Q: How can a nanobody grip a helical surface where exposed leucines and alanines lie among charged side chains? The target is the divalent-cation tolerance protein CutA from Campylobacterota.

Target sequence: MKVSDYCTITTTTDNQENVELITQTLLQKELAACVQTSSIESSYRWRGKIITSKEIRLDIKTKVSLFDEVKEAIEALHTYDVPEILMIKIDAASHNYLHWIDDETVKPHYTETVTDALLQKL

Starting nanobody: EVQLVESGGGLVQPGGSLRLSCAASGVTFGPSIMGWFRQAPGKGREFVATHGSRGGSGRTNYADSVKGRFTISRDNAGNSVYLQMNSLRAEDTAVYYCLFLPFGDDEERRLGYYWGQGTQVTVSS

Co-folded model of the target and the binder:
């Protein structure tokens, strides 16, 4: 496997129960190998004011091929109208770590290929 | 096809009680999370409570704002979830949405995220 097939996806939320719901969902649907959390403070413009708030960041270890499914899960369960959902591809990692990500996540989804159809004729 | 039927909302005085129900149909028996979110006018939606499926841990989670007042329960045989809401406050006024989050290998369970149409809860003197 190429290292560039793997990524970290980030999202943030303001409550621990939403963290737990998203985390359980991603792990139980096998869309992520690991979800790591950290306490953060975020500063941003909101209705013309600069707001600082406490949030929890989720770092989701998975495959690039699963980004759309991870995004859909986050969007379905998140409480923000416009949640952060960013993908950062991995430039270098240990082989055994990437193998573990493969073992803990679903295979890419695809329809039957032309190669599969030819093999059936043999 | 998966359908959710919510019921039990209404108008109640502060300190009163209501019991919400949500039933999922059109889905095979299997693991799931069911629960409730709510949305008050002019606010974003808020997590309220969740309950894990039979075959799982049966874990419940509550928002801090409802702990000790709300109790989530589940009929694992029927894919139904209930929210007993006691000691209701004006701040609990919202549309309550049922969440059904199934797990499993088939497409509806693997890819599905299902929300009810919502039931209004109004707490007013």
């Amino acid at each position: 496997m190429k290292v560039s097939d793997y990524c970290t996806i980030t999202t943030t939320t303001d409550n621990q129960e939403n963290v737990e719901l998203i985390t359980q969902t991603l792990l139980q649907k096998e869309l992520a190998a690991c979800v790591q959390t950290s306490s953060i403070e975020s500063s941003y413009r909101w209705r013309g004011k600069i707001i600082t708030s406490k949030e929890i960041r989720l770092d989701i270890k998975t495959k690039v091929s699963l980004f759309d499914e991870v995004k859909e899960a986050i969007e379905a369960l998140h409480t923000y109208d416009v949640p952060e959902i960013l993908m950062i591809k991995i430039d270098a990692a240990s082989h055994n770590y990437l193998h573990w990500i493969d073992d803990e996540t679903v295979k890419p989804h695809y329809t039957e290929t032309v190669t599969d159809a030819l093999l059936q004729k043999l | 096809e998966v359908q959710l039927v919510e019921s039990g909302g209404g108008l109640v005085q502060p300190g009163g009680s209501l019991r919400l129900s949500c039933a999922a149909s059109g889905v095979t028996f299997g693991p799931s999370i069911m629960g409730w979110f709510r949305q008050a006018p002019g606010k974003g939606r808020e997590f309220v409570a969740t309950h894990g499926s039979r075959g799982g841990s049966g874990r419940t989670n509550y928002a801090d704002s409802v702990k000790g007042r709300f109790t989530i329960s589940r009929d694992n045989a029927g894919n139904s979830v209930y929210l007993q809401m006691n000691s209701l406050r004006a701040e609990d006024t919202a549309v309550y949405y049922c969440l059904f989050l199934p797990f499993g290998d088939d497409e509806e369970r693997r890819l599905g995220y299902y929300w009810g149409q919502g039931t209004q809860v109004t707490v007013s003197s």

A: It has to cover the greasy patches without burying charges unpaired. All structures and outcomes here are computed, not measured. Numbering runs sequentially along each chain, without an antibody scheme, and swaps are always in the binder.

Q: In CDR3, L111 touches the target's E69, and Y113 lies against its K29, E72, A73 and A76. What does L111->Y/Y113->I do?

A: Predicted affinity increases, making this the working design. The pose shifts: I113 meets the target's A73, A76 and L77, while Y111 only grazes K29 and H109. Binder G112 gains a backbone hydrogen bond to K29, and binder R110 loses its salt bridge to E69. Isoleucine may suit that nonpolar patch, but neither swap can take sole credit.

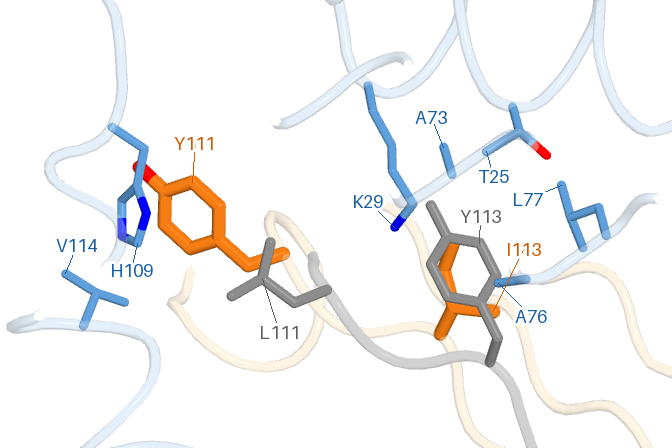
L111->Y/Y113->I, with old side chains gray, new ones orange and target residues, including K29, A73, A76 and L77, blue. The close-ups each come from a single predicted structure, whose polar contacts are dashed; a bond that most other predictions lack is treated as absent in the text.

Q: R59 in CDR2 forms a salt bridge with the target's E20. What about R59->V?

A: This becomes the working design, as predicted affinity increases. V59 has no steady target contact, so the bridge seems dispensable, though the contacts don't explain the gain.

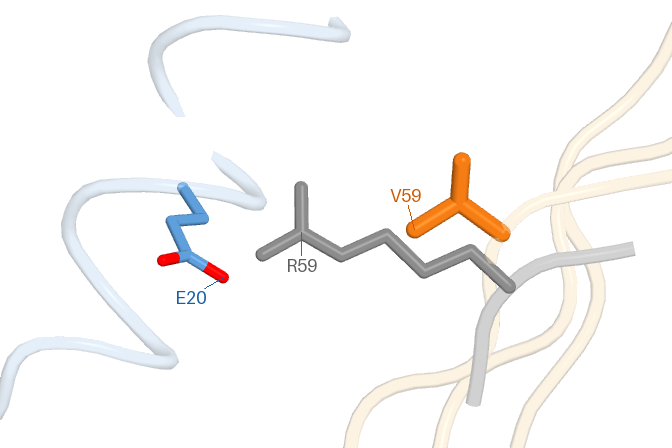
R59->V beside target E20.

Q: In the working design, Y111 now rests against the target's L31 and E69. And Y111->L?

A: Predicted affinity decreases sharply. Leucine merely brushes the target's K29, and binder L101 loses contact with L21 and L77. The aromatic ring probably helps seat the loop.

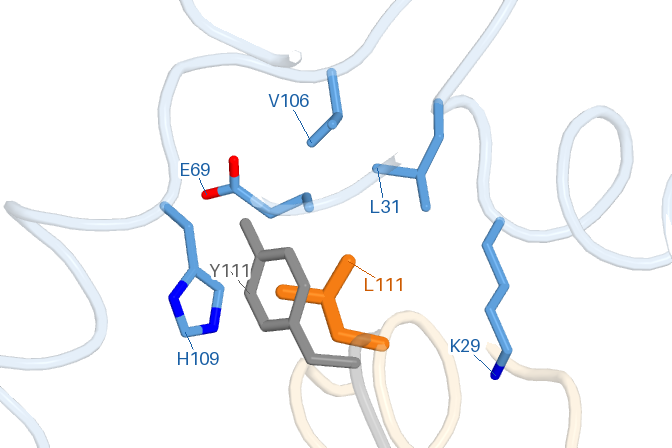
Y111->L near target K29, L31 and E69.

Q: L101 contacts the target's L21 and L77, and the P102 backbone hydrogen-bonds to its K29. What follows from L101->F/P102->D?

A: A large decrease in predicted affinity, with no reliable pose. The ring could crowd the helices, or losing proline could loosen the loop; the two effects can't be separated.

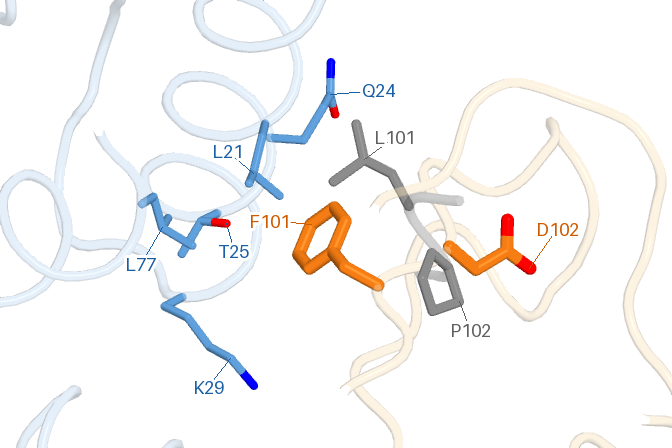
L101->F/P102->D near target L21, K29 and L77.

Q: R110 hydrogen-bonds to the backbone of the target's K29, pairs with its E30 and touches V106. How does R110->E fare?

A: Predicted affinity decreases steeply, and the binder's placement is uncertain. Glutamate cannot donate that hydrogen bond and would probably repel E30.

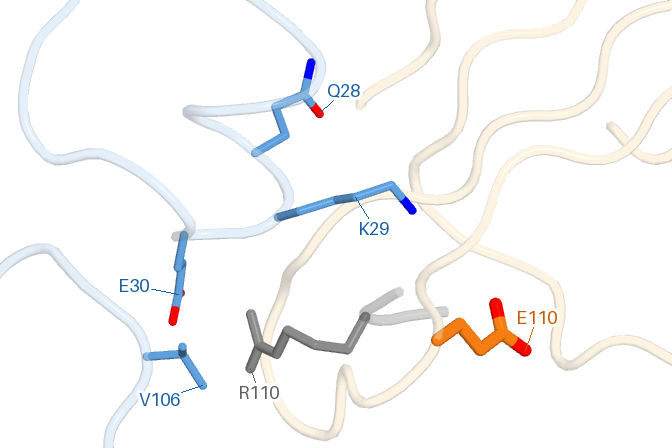
R110->E, overlaid on the earlier pose, near target K29, E30 and V106.

Q: E107 in CDR3 makes no lasting target contact. What happens with E107->Y?

A: Predicted affinity decreases greatly, and no dependable pose emerges. The contacts offer no explanation.

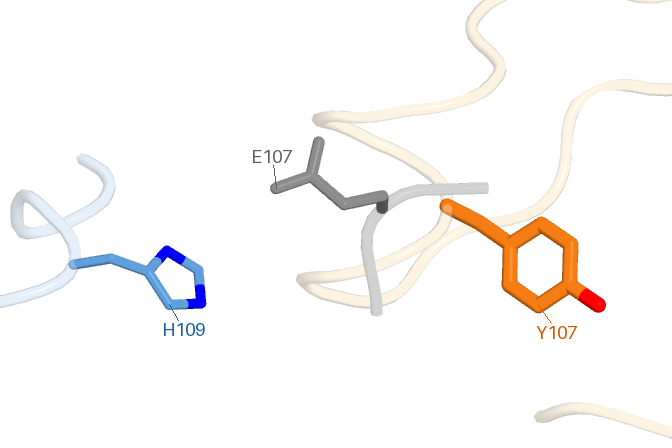
E107->Y, overlaid on the earlier pose, near target H109.

Q: L99, at the base of CDR3, leans on the target's L77. What about L99->W?

A: The decrease in predicted affinity is large, and the docking is unresolved. Tryptophan may be too bulky for a spot that fits leucine.

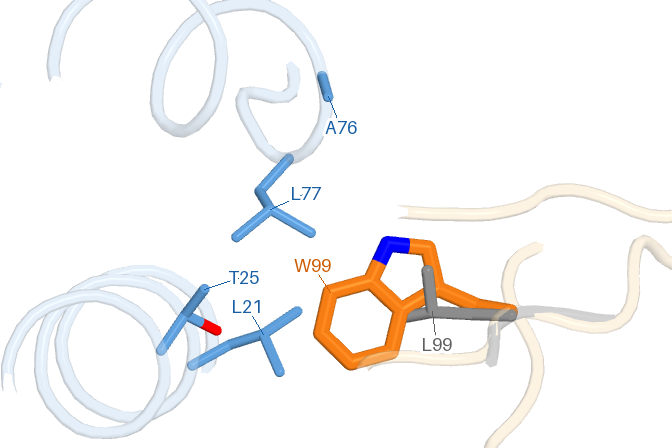
L99->W, overlaid on the earlier pose, near target L21 and L77.

Q: What does L101->V do to the residue that touches the target's L21 and L77?

A: Predicted affinity increases, and the swap joins the working design. V101 sits against the target's T25 instead. A shorter, still nonpolar side chain may let the loop settle more comfortably.

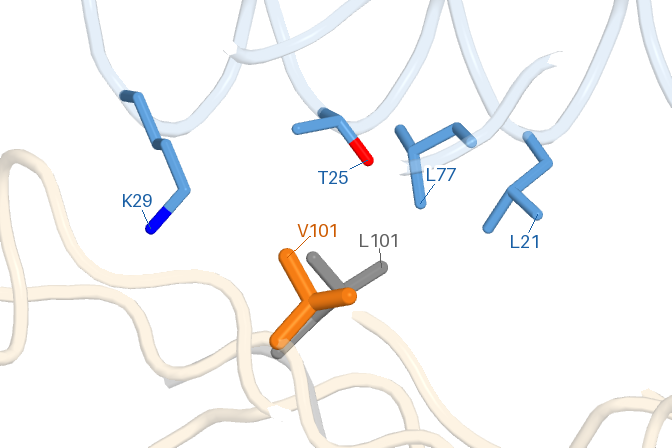
L101->V among target L21, T25 and L77.

Q: L99 now touches both L21 and L77 of the target. And L99->N?

A: Predicted affinity decreases heavily, leaving no trustworthy pose. An amide likely pairs poorly with two leucines. Taken with tryptophan, this suggests that both size and nonpolar character matter.

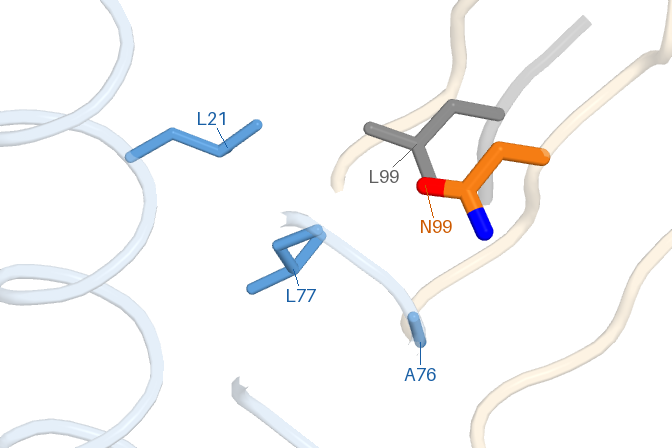
L99->N near target L21, A76 and L77.

Q: The G112 backbone hydrogen-bonds to the target's K29. What comes of G112->E?

A: A steep decrease in predicted affinity. That bond survives, but binder N61, V101 and R109 lose their contacts with the target's E20, T25 and K29, respectively. Adding a side chain may distort the loop.

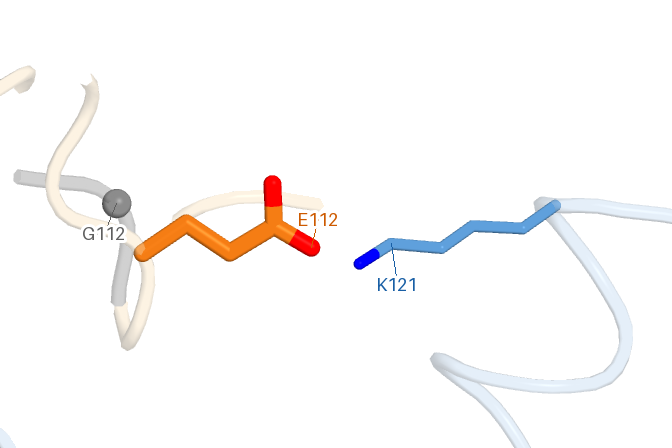
G112->E with target K121.

Q: Y111 covers the target's L31 and E69, next to G112 and its bond to K29. What about Y111->K/G112->N?

A: Predicted affinity decreases markedly, without a credible pose. Losing the ring, the glycine or both could be responsible.

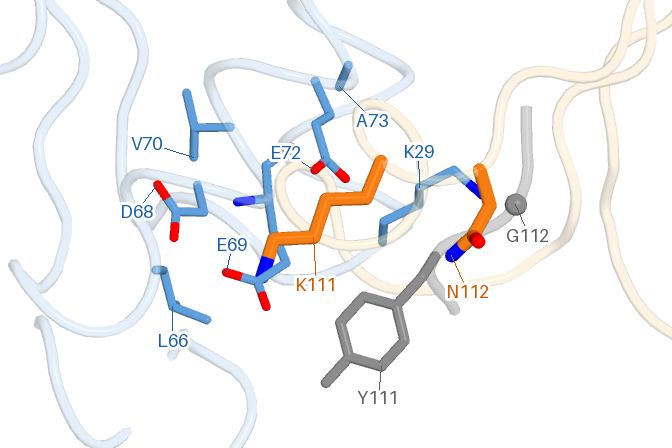
Y111->K/G112->N, overlaid on the earlier pose, near target K29, E69 and A73.

Q: R110 still reaches the target's K29, E30 and V106. How does R110->S compare?

A: Here predicted affinity decreases by a wide margin. Serine scarcely reaches K29, and binder Y111 loses the target's L31. It is presumably too short, and has no charge to offer E30.

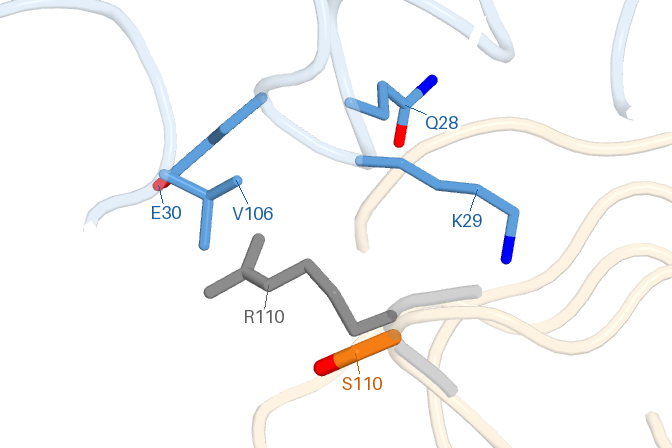
R110->S near target K29, E30 and V106.

Q: I113 nestles among the target's K29, A73, A76 and L77. What does I113->W do?

A: It brings a large decrease in predicted affinity, and the pose is in doubt. The indole probably overfills this space.

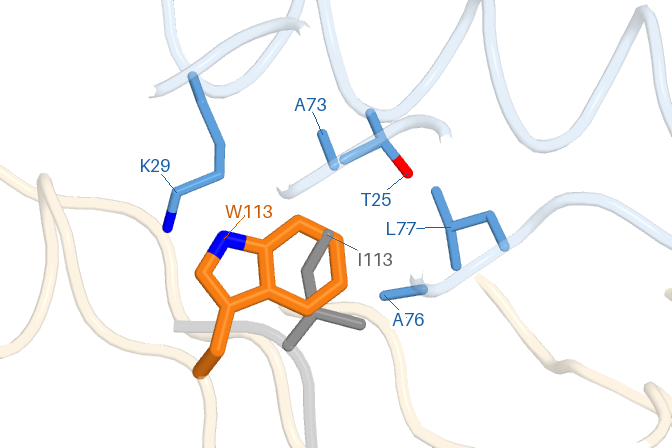
I113->W near target K29, A73, A76 and L77.

Q: F103 lies across the target's T25, Q28 and K29. And F103->N?

A: Predicted affinity decreases substantially. Asparagine only skims Q28, and binder P102 and R110 lose their hydrogen bonds to K29, although binder I33 picks up the target's Q24. The broad ring likely steadies the loop over this helix.

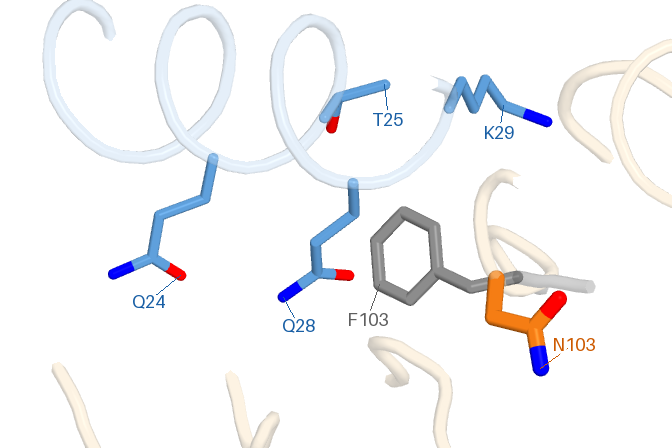
F103->N near target T25, Q28 and K29.

Q: What if R110->N replaces the arginine contacting the target's K29, E30 and V106?

A: Predicted affinity decreases sharply. N110 holds no steady contact, binder R109 loses its bond to K29, and binder Y111 leaves the target's L31 and E69. Arginine appears to anchor its neighbours too.

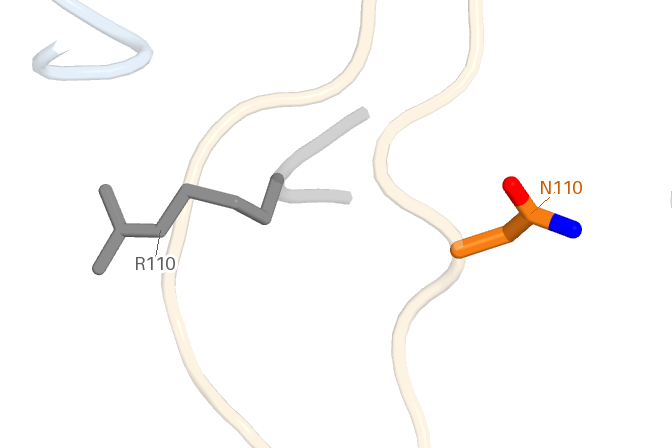
R110->N, with the old binder overlaid on the new pose and no target residue close enough to draw.

Q: And R110->L, at that same spot by the target's K29, E30 and V106?

A: Predicted affinity decreases drastically, with no convincing pose. All four replacements lack arginine's reach and positive charge, which probably explains their shared result.

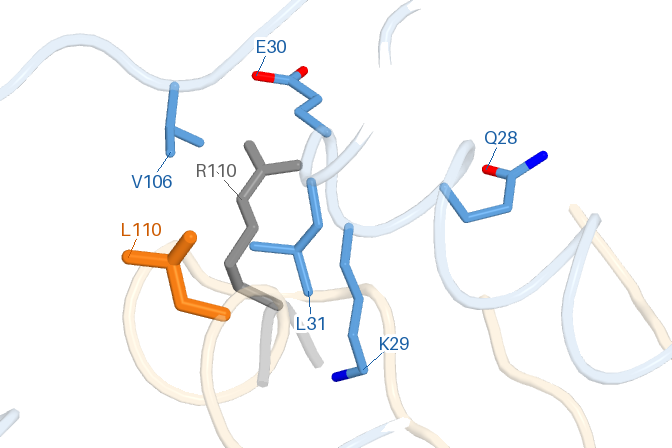
R110->L near target K29, E30 and V106.

Q: V59 hardly meets the target's E20, while Y111 contacts its L31 and E69. What about V59->K/Y111->F?

A: Predicted affinity is essentially unchanged, so the working design stays. K59 forms a salt bridge with E20, and F111 keeps both of tyrosine's contacts. The hydroxyl and the bridge both seem optional, though opposing effects could cancel.

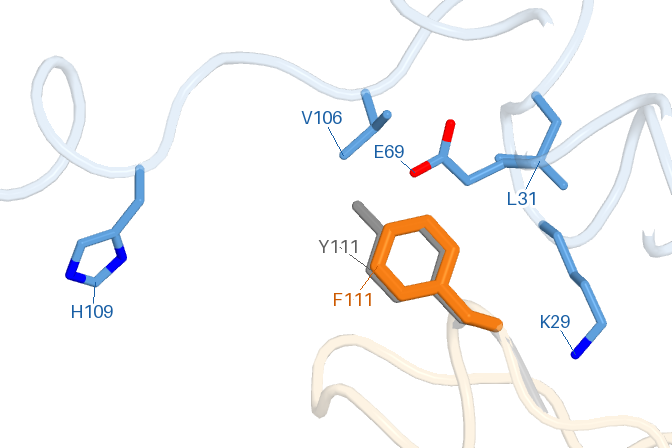
Y111->F near target L31 and E69.

Q: Which design comes out best?

A: The one carrying R59->V/L101->V/L111->Y/Y113->I. Its modelled interface is confident, and its predicted affinity is far above that of the start.

Final sequence: EVQLVESGGGLVQPGGSLRLSCAASGVTFGPSIMGWFRQAPGKGREFVATHGSRGGSGVTNYADSVKGRFTISRDNAGNSVYLQMNSLRAEDTAVYYCLFVPFGDDEERRYGIYWGQGTQVTVSS

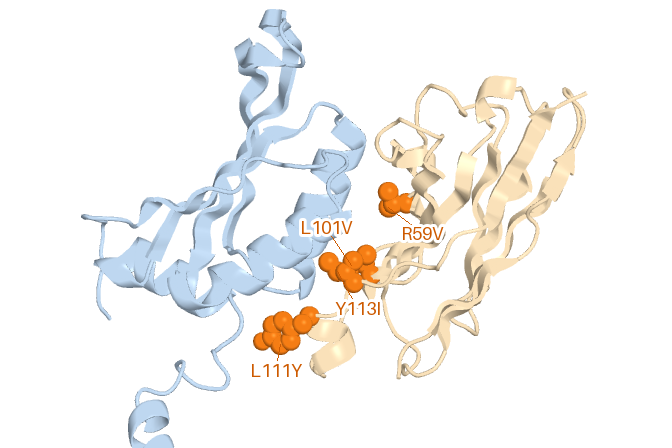
The final complex, with the target pale blue, the binder pale orange and side chains that differ from the start as orange spheres.

Q: What does this target want from a binder?

A: The predictions favor a CDR3 wrapped around the target's K29, hydrogen-bonding to it through the backbones of P102, R109 and G112. Binder position 110 wants arginine, which also bonds to K29's backbone and pairs with E30. Aromatic rings are favored at 103, over the target's T25 and Q28, and at 111, over its L31 and E69. Modest aliphatic side chains suit the helices: L99 against the target's L21 and L77, V101 against T25, and I113 against A73, A76 and L77.

Outside CDR3, binder I33 and F37 cover the target's L21, F47 meets E17, N61 bonds to E20, and R45 and W115 bond to the backbone around A76, though none of these positions is varied here.

The predictions argue against tryptophan at binder positions 99 or 113, asparagine at 99 or 103, replacing R110 or G112, and tyrosine at 107. They show no need for a salt bridge from position 59.